# DUF1801 domain-containing protein: minibinder substitution trials

The target is a DUF1801 domain-containing protein from an unclassified Rubrivirga; the sequence shown may be only one domain of it. The binder is an 88-residue helical minibinder.

Target sequence: MVLALREAAEDAIPDAPQAVEYGALCFLKGKRASVGIAPYTNHVSLIFDRGAEMEDPAGVLEGTGALRRHITIRDKSEIAGLPVEEYVGEGYRLE

Starting binder sequence: MSEEEKEKLKKELLKIIDEYIAEIDEIIKKIGEDNEKVNRARFIGILIGNMVETNEEELTVEVAKDIVEFLEKHLEYARKVLREKEAQ

This is the structural model for those sequences.
């Protein structure tokens, strides 16, 4: 799951530097994380630090935070049905 | 704890985490985006918020207290950086 998500994110934002912090992969806008891939025991979270400002036309963003949203992915097969590249691109370009 | 008490604890912790992130963001607006330790403090807030929200394991008062204390240390560092910048 993590590798497939990383590939889709790299396709959407090829110039974004990457870092690993606390076991999560993050894509940096400047020196701040904008998109994260956090693996857990039974799922992976695709995290958007300003997800509340995203359009979410597919209605797939989850979360109750003021700004942060995520997509919960429990199986690799779910990735093909998710707008990962579009959402990563939008989330990265937010100000 | 009852299910109601667990959900209330989770909601309160998530609110504290969101306030932490918001204050770090306000500090970054003032100090700029070049302080690596402040940038990491913002990211750990994002990660802990996601972990609390999506983790299937039971949240306890002791874990919540440890999380708040951990975040407060990072926030105090960011506040110190801001105070030093404003004193120049």
């Amino acid at each position: 799951m993590v590798l497939a998500l990383r590939e889709a994110a790299e396709d959407a934002i090829p110039d974004a530097p990457q870092a690993v912090e606390y076991g999560a992969l993050c894509f940096l806008k400047g020196k701040r994380a904008s998109v994260g891939i956090a693996p857990y025991t039974n799922h992976v979270s695709l995290i958007f630090d300003r997800g509340a400002e995203m359009e979410d036309p597919a209605g797939v963003l989850e979360g109750t935070g003021a700004l942060r949203r995520h997509i919960t992915i429990r199986d690799k097969s779910e990735i093909a049905g998710l707008p990962v590249e579009e959402y990563v691109g939008e989330g990265y370009r937010l100000e | 704890m009852s299910e109601e008490e667990k959900e209330k604890l989770k909601k309160e912790l998530l609110k504290i985490i969101d306030e932490y992130i918001a204050e770090i963001d306000e500090i970054i607006k003032k100090i700029g985006e070049d302080n690596e330790k402040v940038n990491r403090a913002r990211f750990i807030g994002i990660l802990i918020g996601n972990m609390v929200e999506t983790n299937e394991e039971e949240l306890t008062v002791e874990v919540a207290k440890d999380i708040v204390e951990f975040l407060e240390k990072h926030l105090e560092y960011a506040r110190k950086v801001l105070r030093e910048k404003e004193a120049q």

The site on the target combined strand residues, among them Glu21, Cys26, Ala33, Tyr40, His43 and Ile47, with loop residues such as Tyr22, Lys31, Asp49, Thr64 and Arg68. It offered aromatic and small nonpolar surface next to charges of both signs.

The binder met it mainly through helix 2. Asn50 hydrogen-bonded to the target's Tyr40 and Ser45, Glu53 reached Thr64 and Arg68, and Arg42 paired with Asp49. Phe43 and Leu47 covered nonpolar surface, and Asp18 on helix 1 added contacts at Gly65, Ala66 and Arg68.

All structures and binding outcomes below were computed, not measured. Each trial was compared with the baseline, meaning the best design so far, and a substitution was carried forward only if it was predicted to improve on it.

## 1. N50W

N50W was the substitution whose computed consequences for binding came first: binding worsened. Asn50, on helix 2, had hydrogen-bonded to the target's Tyr40 and Ser45 and rested against Tyr40 and Ile47. With Trp50 the model gave no dependable placement of the binder, so new contacts could not be compared. Tryptophan is much larger and cannot replace both of asparagine's polar contacts, which probably counted against it. The baseline stayed as it was.

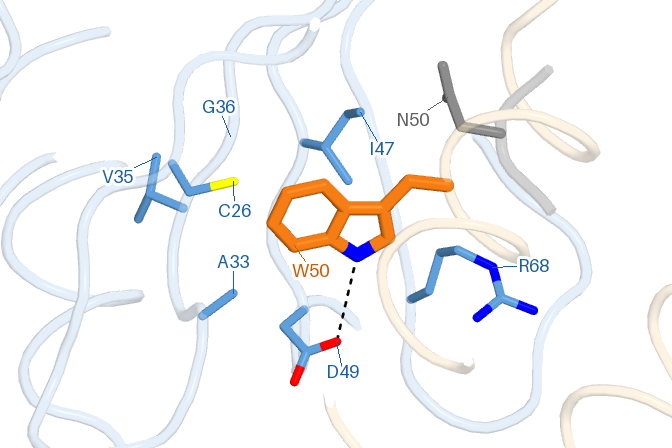
Close-up of N50W with the old side chain in gray, the new one in orange and the target's residues, including Cys26, Ile47 and Asp49, in blue. In every panel, a dashed line is a polar contact in that particular model; some don't hold up in repeat predictions, and the text doesn't count them.

## 2. R42I

With R42I, the binder was predicted to bind the target less tightly. Arg42, on helix 2, had formed a salt bridge with the target's Asp49, although it also sat near two like charges, Arg32 and Arg50. No reliable pose emerged for Ile42. Isoleucine has no charge to offer Asp49, and losing that pairing likely outweighed any relief from the nearby arginines. The baseline did not change.

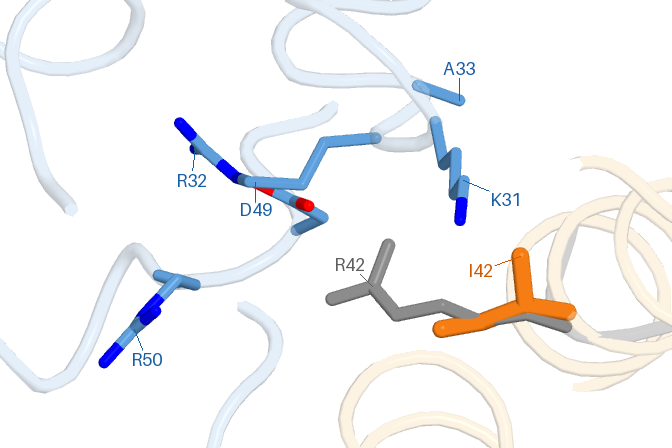
Close-up of R42I with the target's Lys31, Arg32, Ala33, Asp49 and Arg50.

## 3. E53H

Entry — E53H, binder against the target: a large predicted regression from the baseline. Glu53, on helix 2, had been one of the busiest residues in the interface. It made a salt bridge with the target's Arg68, hydrogen bonds to both the side chain and backbone of Thr64, and contacts with Gly63 and His70. The His53 complex could not be placed with confidence. Histidine lacks glutamate's negative charge, so it is a poor substitute opposite Arg68. Glu53 was kept.

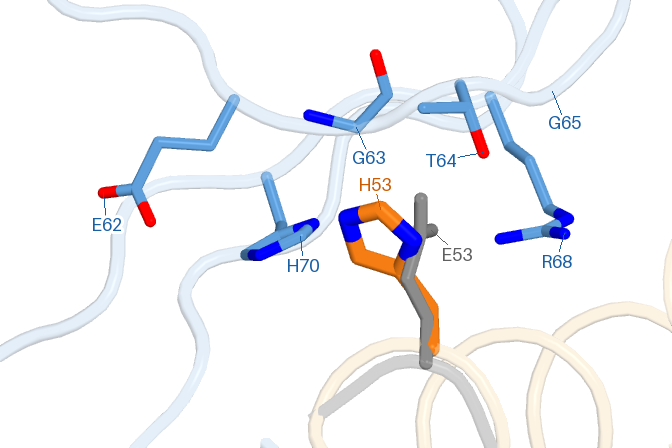
Close-up of E53H, the variant laid onto the earlier design's pose, with target residues including Thr64, Arg68 and His70.

## 4. T54P

With T54P in place, the binder underperformed the baseline by a wide margin in the predictions. Thr54, late in helix 2, had hydrogen-bonded to the target's His43 and rested against His43 and His70. The model settled on no trustworthy pose for Pro54. Proline has no hydroxyl and tends to disrupt helices, so both the local contact and the helix carrying it may have suffered. Thr54 stayed in the baseline.

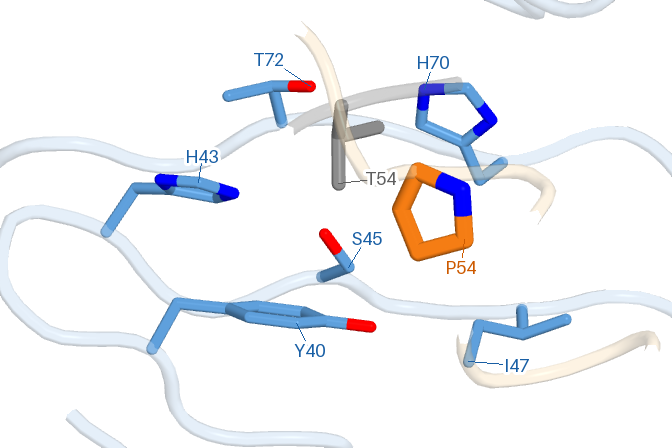
Close-up of T54P with target residues including Tyr40, His43, Ser45 and His70.

## 5. G49R

Once the G49R variant was considered, binding of the binder to the target was expected to decrease greatly relative to the baseline. Gly49, on helix 2, had no side chain in the interface; its backbone hydrogen-bonded to the target's Arg68. Arg49 left the complex without a dependable pose. A long, positively charged side chain beside Arg68 probably brought both crowding and repulsion. The glycine remained.

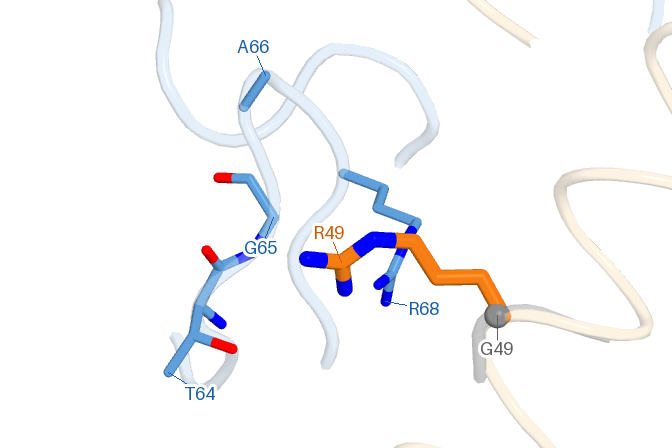
Close-up of G49R, the variant laid onto the earlier design's pose, with the target's Thr64, Gly65, Ala66 and Arg68.

## 6. R42M

The computed consequences of R42M for binding were neutral: binding held at about the baseline level. Met42 lost the salt bridge with the target's Asp49 and only grazed Arg32 and Leu67. Elsewhere, the binder's Asp25 gained a salt bridge with Arg50 and a contact with Leu67, while the binder's Arg40 lost its contact with Glu21. The new Asp25 pairing may have offset the lost one. With no predicted gain, Arg42 was retained.

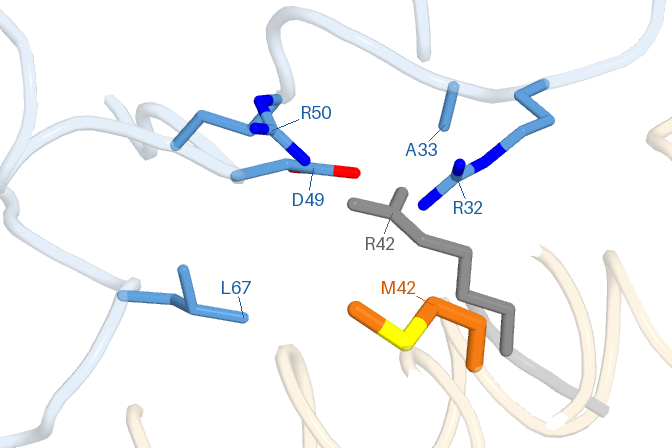
Close-up of R42M with the target's Arg32, Ala33, Asp49, Arg50 and Leu67.

## 7. M51R

With M51R, the binder was predicted to bind the target more tightly. Met51, on helix 2, had rested against the target's Tyr40 and hydrogen-bonded to it through its backbone. Arg51 kept the side-chain contact, but the backbone bond was no longer modelled, and the binder's Asn39 lost its hydrogen bond to the backbone of Lys31. Arginine can sit favorably against an aromatic ring, but the contacts, fewer than before, do not really explain the gain. M51R joined the baseline.

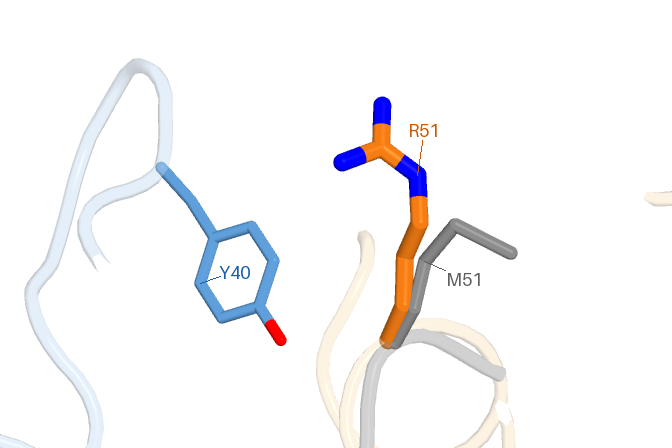
Close-up of M51R with the target's Tyr40.

## 8. G49K

Entry — G49K, binder against the target: a large predicted regression from the baseline. In the updated design, Gly49 made only slight contact with the target's Arg68. Lys49 again left the model without a credible pose. Like arginine at this position, lysine placed a long, positive side chain next to a positive target residue, and the same crowding and repulsion are the likely problem. Gly49 was retained.

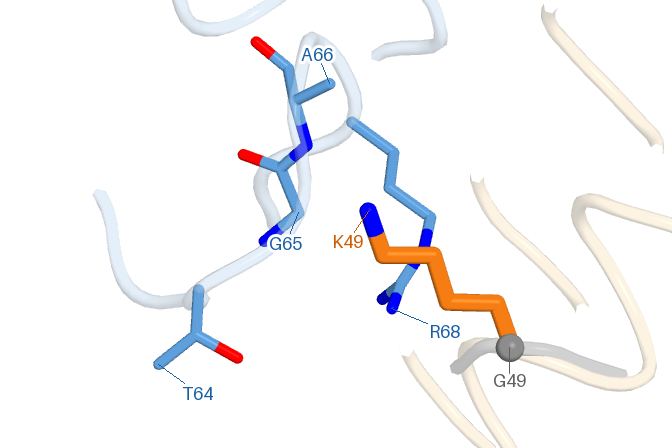
Close-up of G49K, the variant laid onto the earlier design's pose, with the target's Thr64, Gly65, Ala66 and Arg68.

## 9. F43R

With F43R in place, the binder outperformed the baseline in the predictions. Phe43, on helix 2, had touched the target's Glu21, Cys26 and Ala33; Arg43 kept only Ala33. The binder's Leu47 took up contacts with Glu21 and Cys26, and its Ile28 gained one with Lys31. Two salt bridges disappeared, Asp18 with Arg68 and Glu36 with Lys31. A positive charge should suit the neighborhood of Glu21 better than a phenyl ring, though no direct pairing was modelled at this stage. F43R was carried forward alongside M51R.

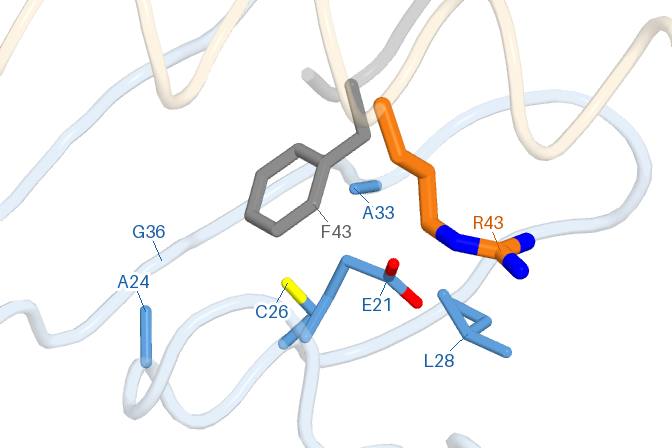
Close-up of F43R with target residues including Glu21, Cys26, Leu28 and Ala33.

## 10. I44A

Once the I44A variant was considered, binding of the binder to the target was expected to increase relative to the baseline. Both Ile44 and Ala44, on helix 2, touched the target's Tyr22. The differences lay around them: the binder's Asp25 gained a salt bridge with Lys31, Arg42 a contact with Lys31, and Arg43 a contact with Leu28, while Arg42 was no longer crowded by Arg32. The smaller alanine may have let the neighboring residues settle closer. I44A was added to the baseline.

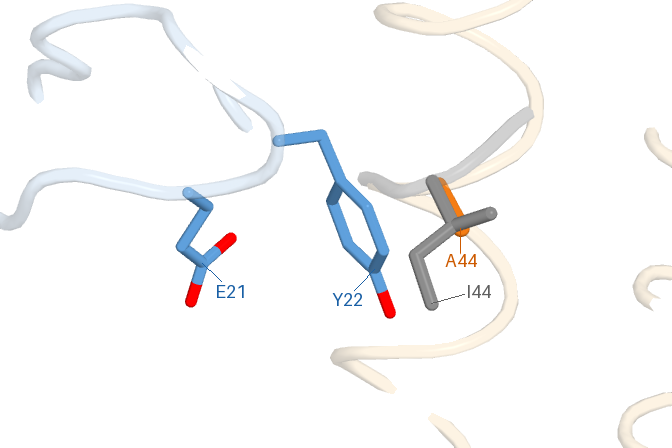
Close-up of I44A with the target's Glu21 and Tyr22.

## 11. R42M on the updated baseline

R42M was the substitution whose computed consequences for binding were examined again, in a changed setting: binding worsened greatly. Arg42 now touched the target's Lys31 as well as pairing with Asp49, and Met42 held no lasting contact. The binder's Asp25 again paired with Arg50, but this time it gave up Lys31 to do so. Asp18 gained a salt bridge with Arg68 yet lost its contacts with Ala66. Uncharged methionine could not replace the pairing with Asp49, and here the gains elsewhere evidently did not compensate. Arg42 stayed.

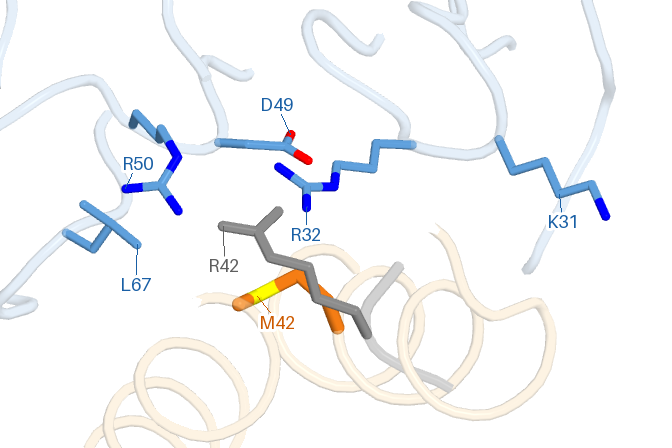
Close-up of R42M with the target's Lys31, Arg32, Asp49, Arg50 and Leu67.

## 12. D25T

With D25T, the binder was predicted to bind the target less tightly. Asp25, on helix 1, had formed a salt bridge with the target's Lys31. Thr25 made no lasting contact with the target. Threonine carries no charge, so the loss of that pairing is the likely reason. Asp25 was kept.

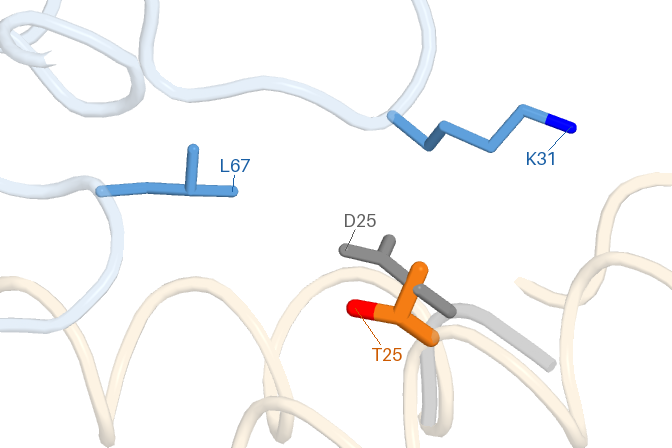
Close-up of D25T with the target's Lys31 and Leu67.

## 13. D25E

Entry — D25E, binder against the target: a predicted regression from the baseline. Glu25 preserved both the negative charge and the salt bridge with the target's Lys31. The losses were elsewhere on the binder: Asp18 left Ala66, the backbone of Thr54 lost its hydrogen bond to His43, and Glu56 lost one to Asn42. Glutamate's extra length may have shifted the binder slightly, although the local contact alone does not explain the result. The shorter aspartate remained.

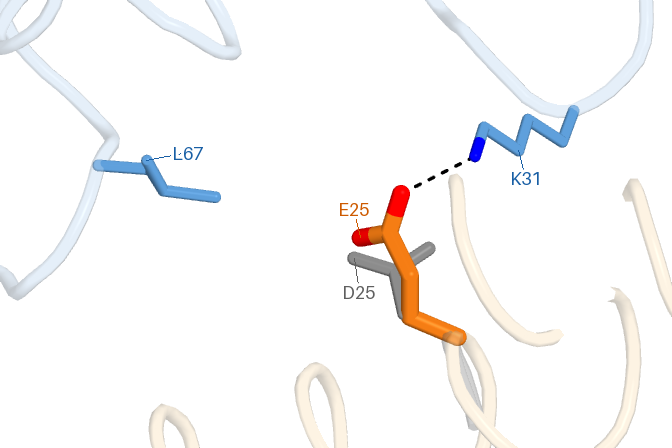
Close-up of D25E with the target's Lys31 and Leu67.

## 14. R43E

With R43E in place, the binder underperformed the baseline by a wide margin in the predictions. By now Arg43 formed a salt bridge with the target's Glu21, hydrogen-bonded to the backbone of Gly30 and touched several residues from Leu28 to Ala33. Glu43 kept Ala33 and reached Cys26, but it sat near the like charge of Asp49. The binder's Asp25 also lost its salt bridge with Lys31, and a new hydrogen bond from Thr54 to His43 did not make up the difference. Reversing the charge beside acidic target residues is the probable cause. Arg43 was retained.

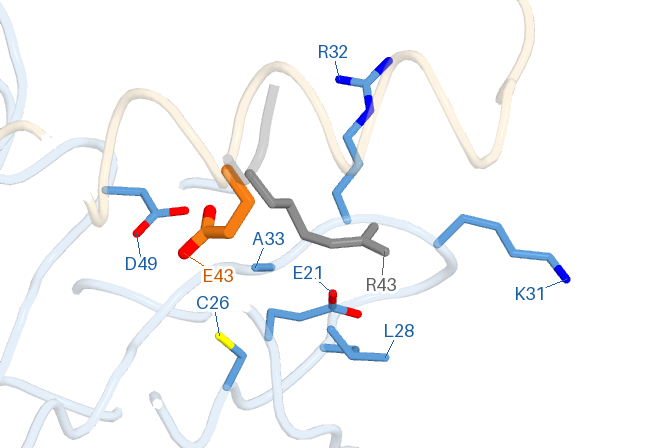
Close-up of R43E with target residues including Glu21, Lys31, Ala33 and Asp49.

## 15. F70L

Once the F70L variant was considered, binding of the binder to the target was expected to increase relative to the baseline. Residue 70, on helix 3, touched the target's Tyr22 as phenylalanine and still did so as leucine. Around it, the binder's Ile48 gained a contact with Tyr22, His74 a hydrogen bond to Tyr22, and Glu56 a contact with His43. Glu36 also moved away from the like charge of Glu21. The smaller leucine may have left room for these neighbors. F70L joined the baseline.

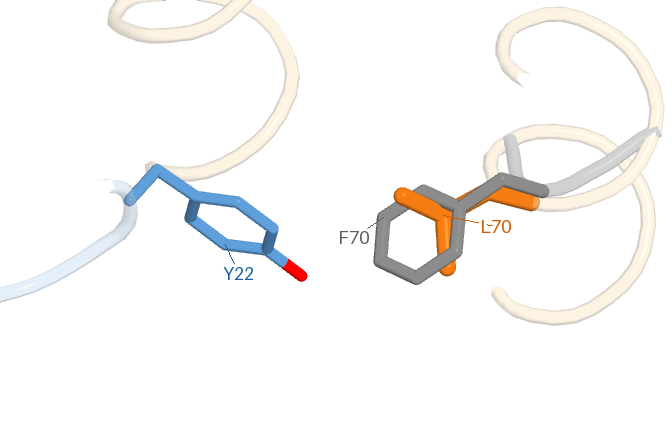
Close-up of F70L with the target's Tyr22.

## 16. L70W

L70W was the next substitution whose computed consequences for binding were assessed: binding worsened. Trp70 still met the target's Tyr22, and the binder's Leu47 gained a contact with Ala24. However, Ile48 lost Tyr22 and Glu56 lost His43, two of the contacts that had arrived with leucine. Tryptophan's bulk probably displaced these neighbors. Leu70 stayed.

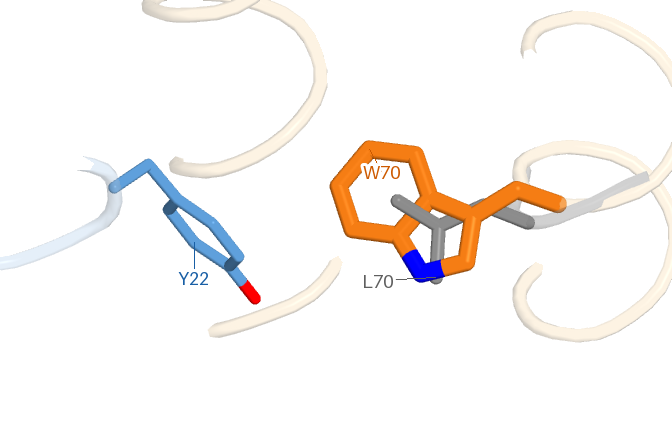
Close-up of L70W with the target's Tyr22.

## 17. E53T

With E53T, the binder was predicted to bind the target less tightly. Thr53 kept a hydrogen bond to the target's Arg68 but lost the salt bridge there, both hydrogen bonds to Thr64, and the contacts with Gly63 and His70. The binder's Asp18 also came away from Gly65 and Ala66. Threonine is shorter than glutamate and uncharged, so it could do only a small part of the same work. Glu53 remained in the baseline.

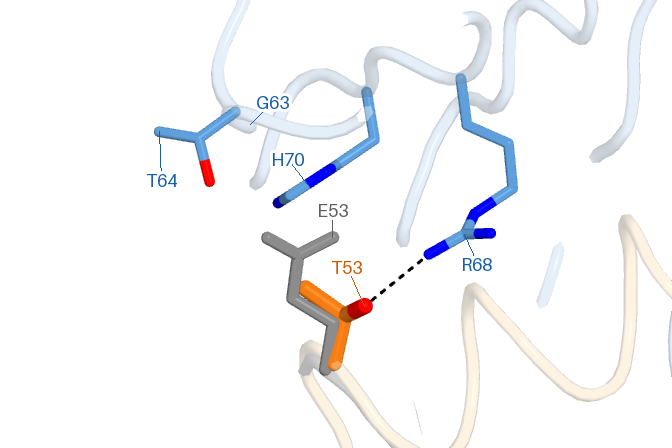
Close-up of E53T with the target's Gly63, Thr64, Arg68 and His70.

## 18. N50A

Entry — N50A, binder against the target: a large predicted regression from the baseline. Ala50 still touched the target's Ile47 but lost the hydrogen bonds to Tyr40 and Ser45. The binder's Thr54 picked up a hydrogen bond to Tyr40, yet Arg51 lost its backbone bond to that residue and Asp18 lost Gly65 and Ala66. Alanine's side chain cannot hydrogen-bond, which likely explains much of the drop. Asn50 was kept.

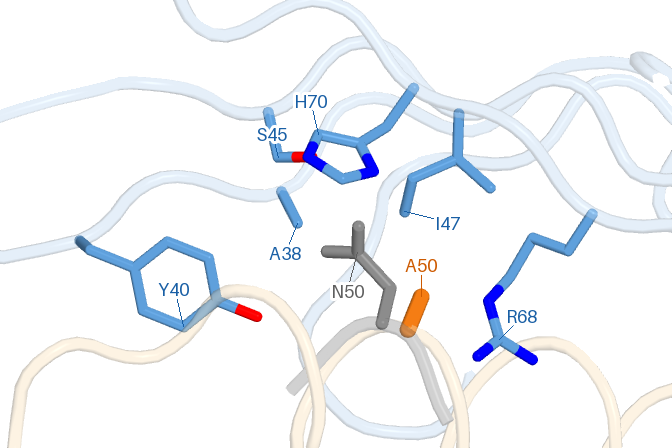
Close-up of N50A with target residues including Tyr40, Ser45 and Ile47.

## 19. I28F

With I28F in place, the binder underperformed the baseline in the predictions. Phe28, on helix 1, still touched the target's Lys31, as Ile28 had. Nearby, the binder's Asn39 lost its contact with Gly30, and Arg43 lost both its hydrogen bond to the backbone of Gly30 and its contact with Lys31. The larger aromatic ring may have crowded these neighbors. Ile28 was retained.

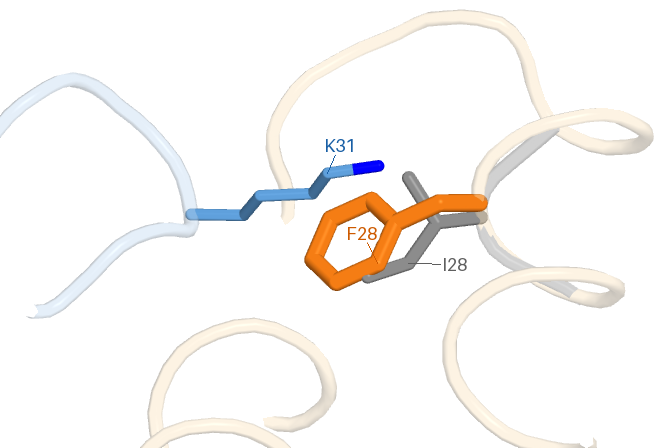
Close-up of I28F with the target's Lys31.

## The final design

The best design carried M51R + F43R + I44A + F70L and was predicted to bind far better than the starting design. Its interface was modelled with confidence, but whether it binds in reality is unknown.

Final binder sequence: MSEEEKEKLKKELLKIIDEYIAEIDEIIKKIGEDNEKVNRARRAGILIGNRVETNEEELTVEVAKDIVELLEKHLEYARKVLREKEAQ

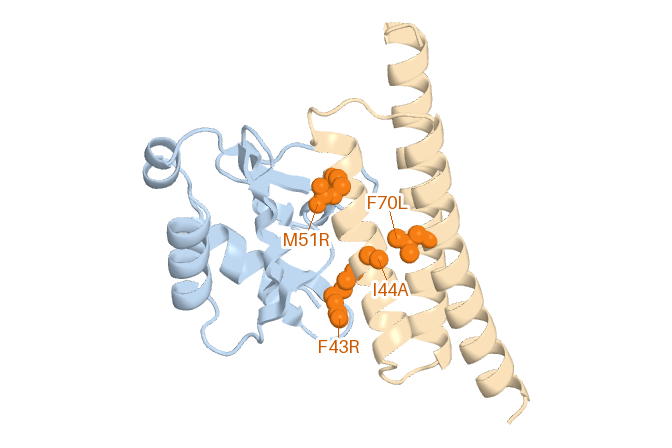
The whole final complex, with the target in pale blue, the binder in pale orange and the side chains that differ from the start as orange spheres.

## What this target wants from a binder

The predictions favor a helix 2 that brings polar and charged side chains to matching partners. Position 50 wants asparagine, which hydrogen-bonds to the target's Tyr40 and Ser45; both a large aromatic and a plain alanine did worse. Position 53 wants glutamate for Thr64 and Arg68, since neither histidine nor threonine replaced it.

Charge placement matters across the site. Arginine is favored at position 43, near Glu21, over both phenylalanine and glutamate. At position 42, arginine is the safer choice opposite Asp49: isoleucine did worse, while methionine held level in one background and fell far behind in another. On helix 1, aspartate at position 25 suits Lys31, and neither losing its charge nor lengthening it helped.

Size matters where helices crowd the target. Position 49 favors glycine, with arginine and lysine both far worse beside Arg68. Alanine at 44 and leucine at 70 were preferred over the bulkier residues tried against Tyr22, and isoleucine at 28 over phenylalanine beside Lys31. Arginine at 51 was favored over methionine near Tyr40, for reasons the contacts leave unclear. Threonine at 54 is worth keeping, though only proline was tried there.

What to avoid, then, is added bulk at these tight positions, positive charge next to Arg68, negative charge next to Glu21 and Asp49, and proline late in helix 2. Asp18, Leu47 and Glu56 also line the final interface, but they were never varied, so their importance is only suggested by their contacts.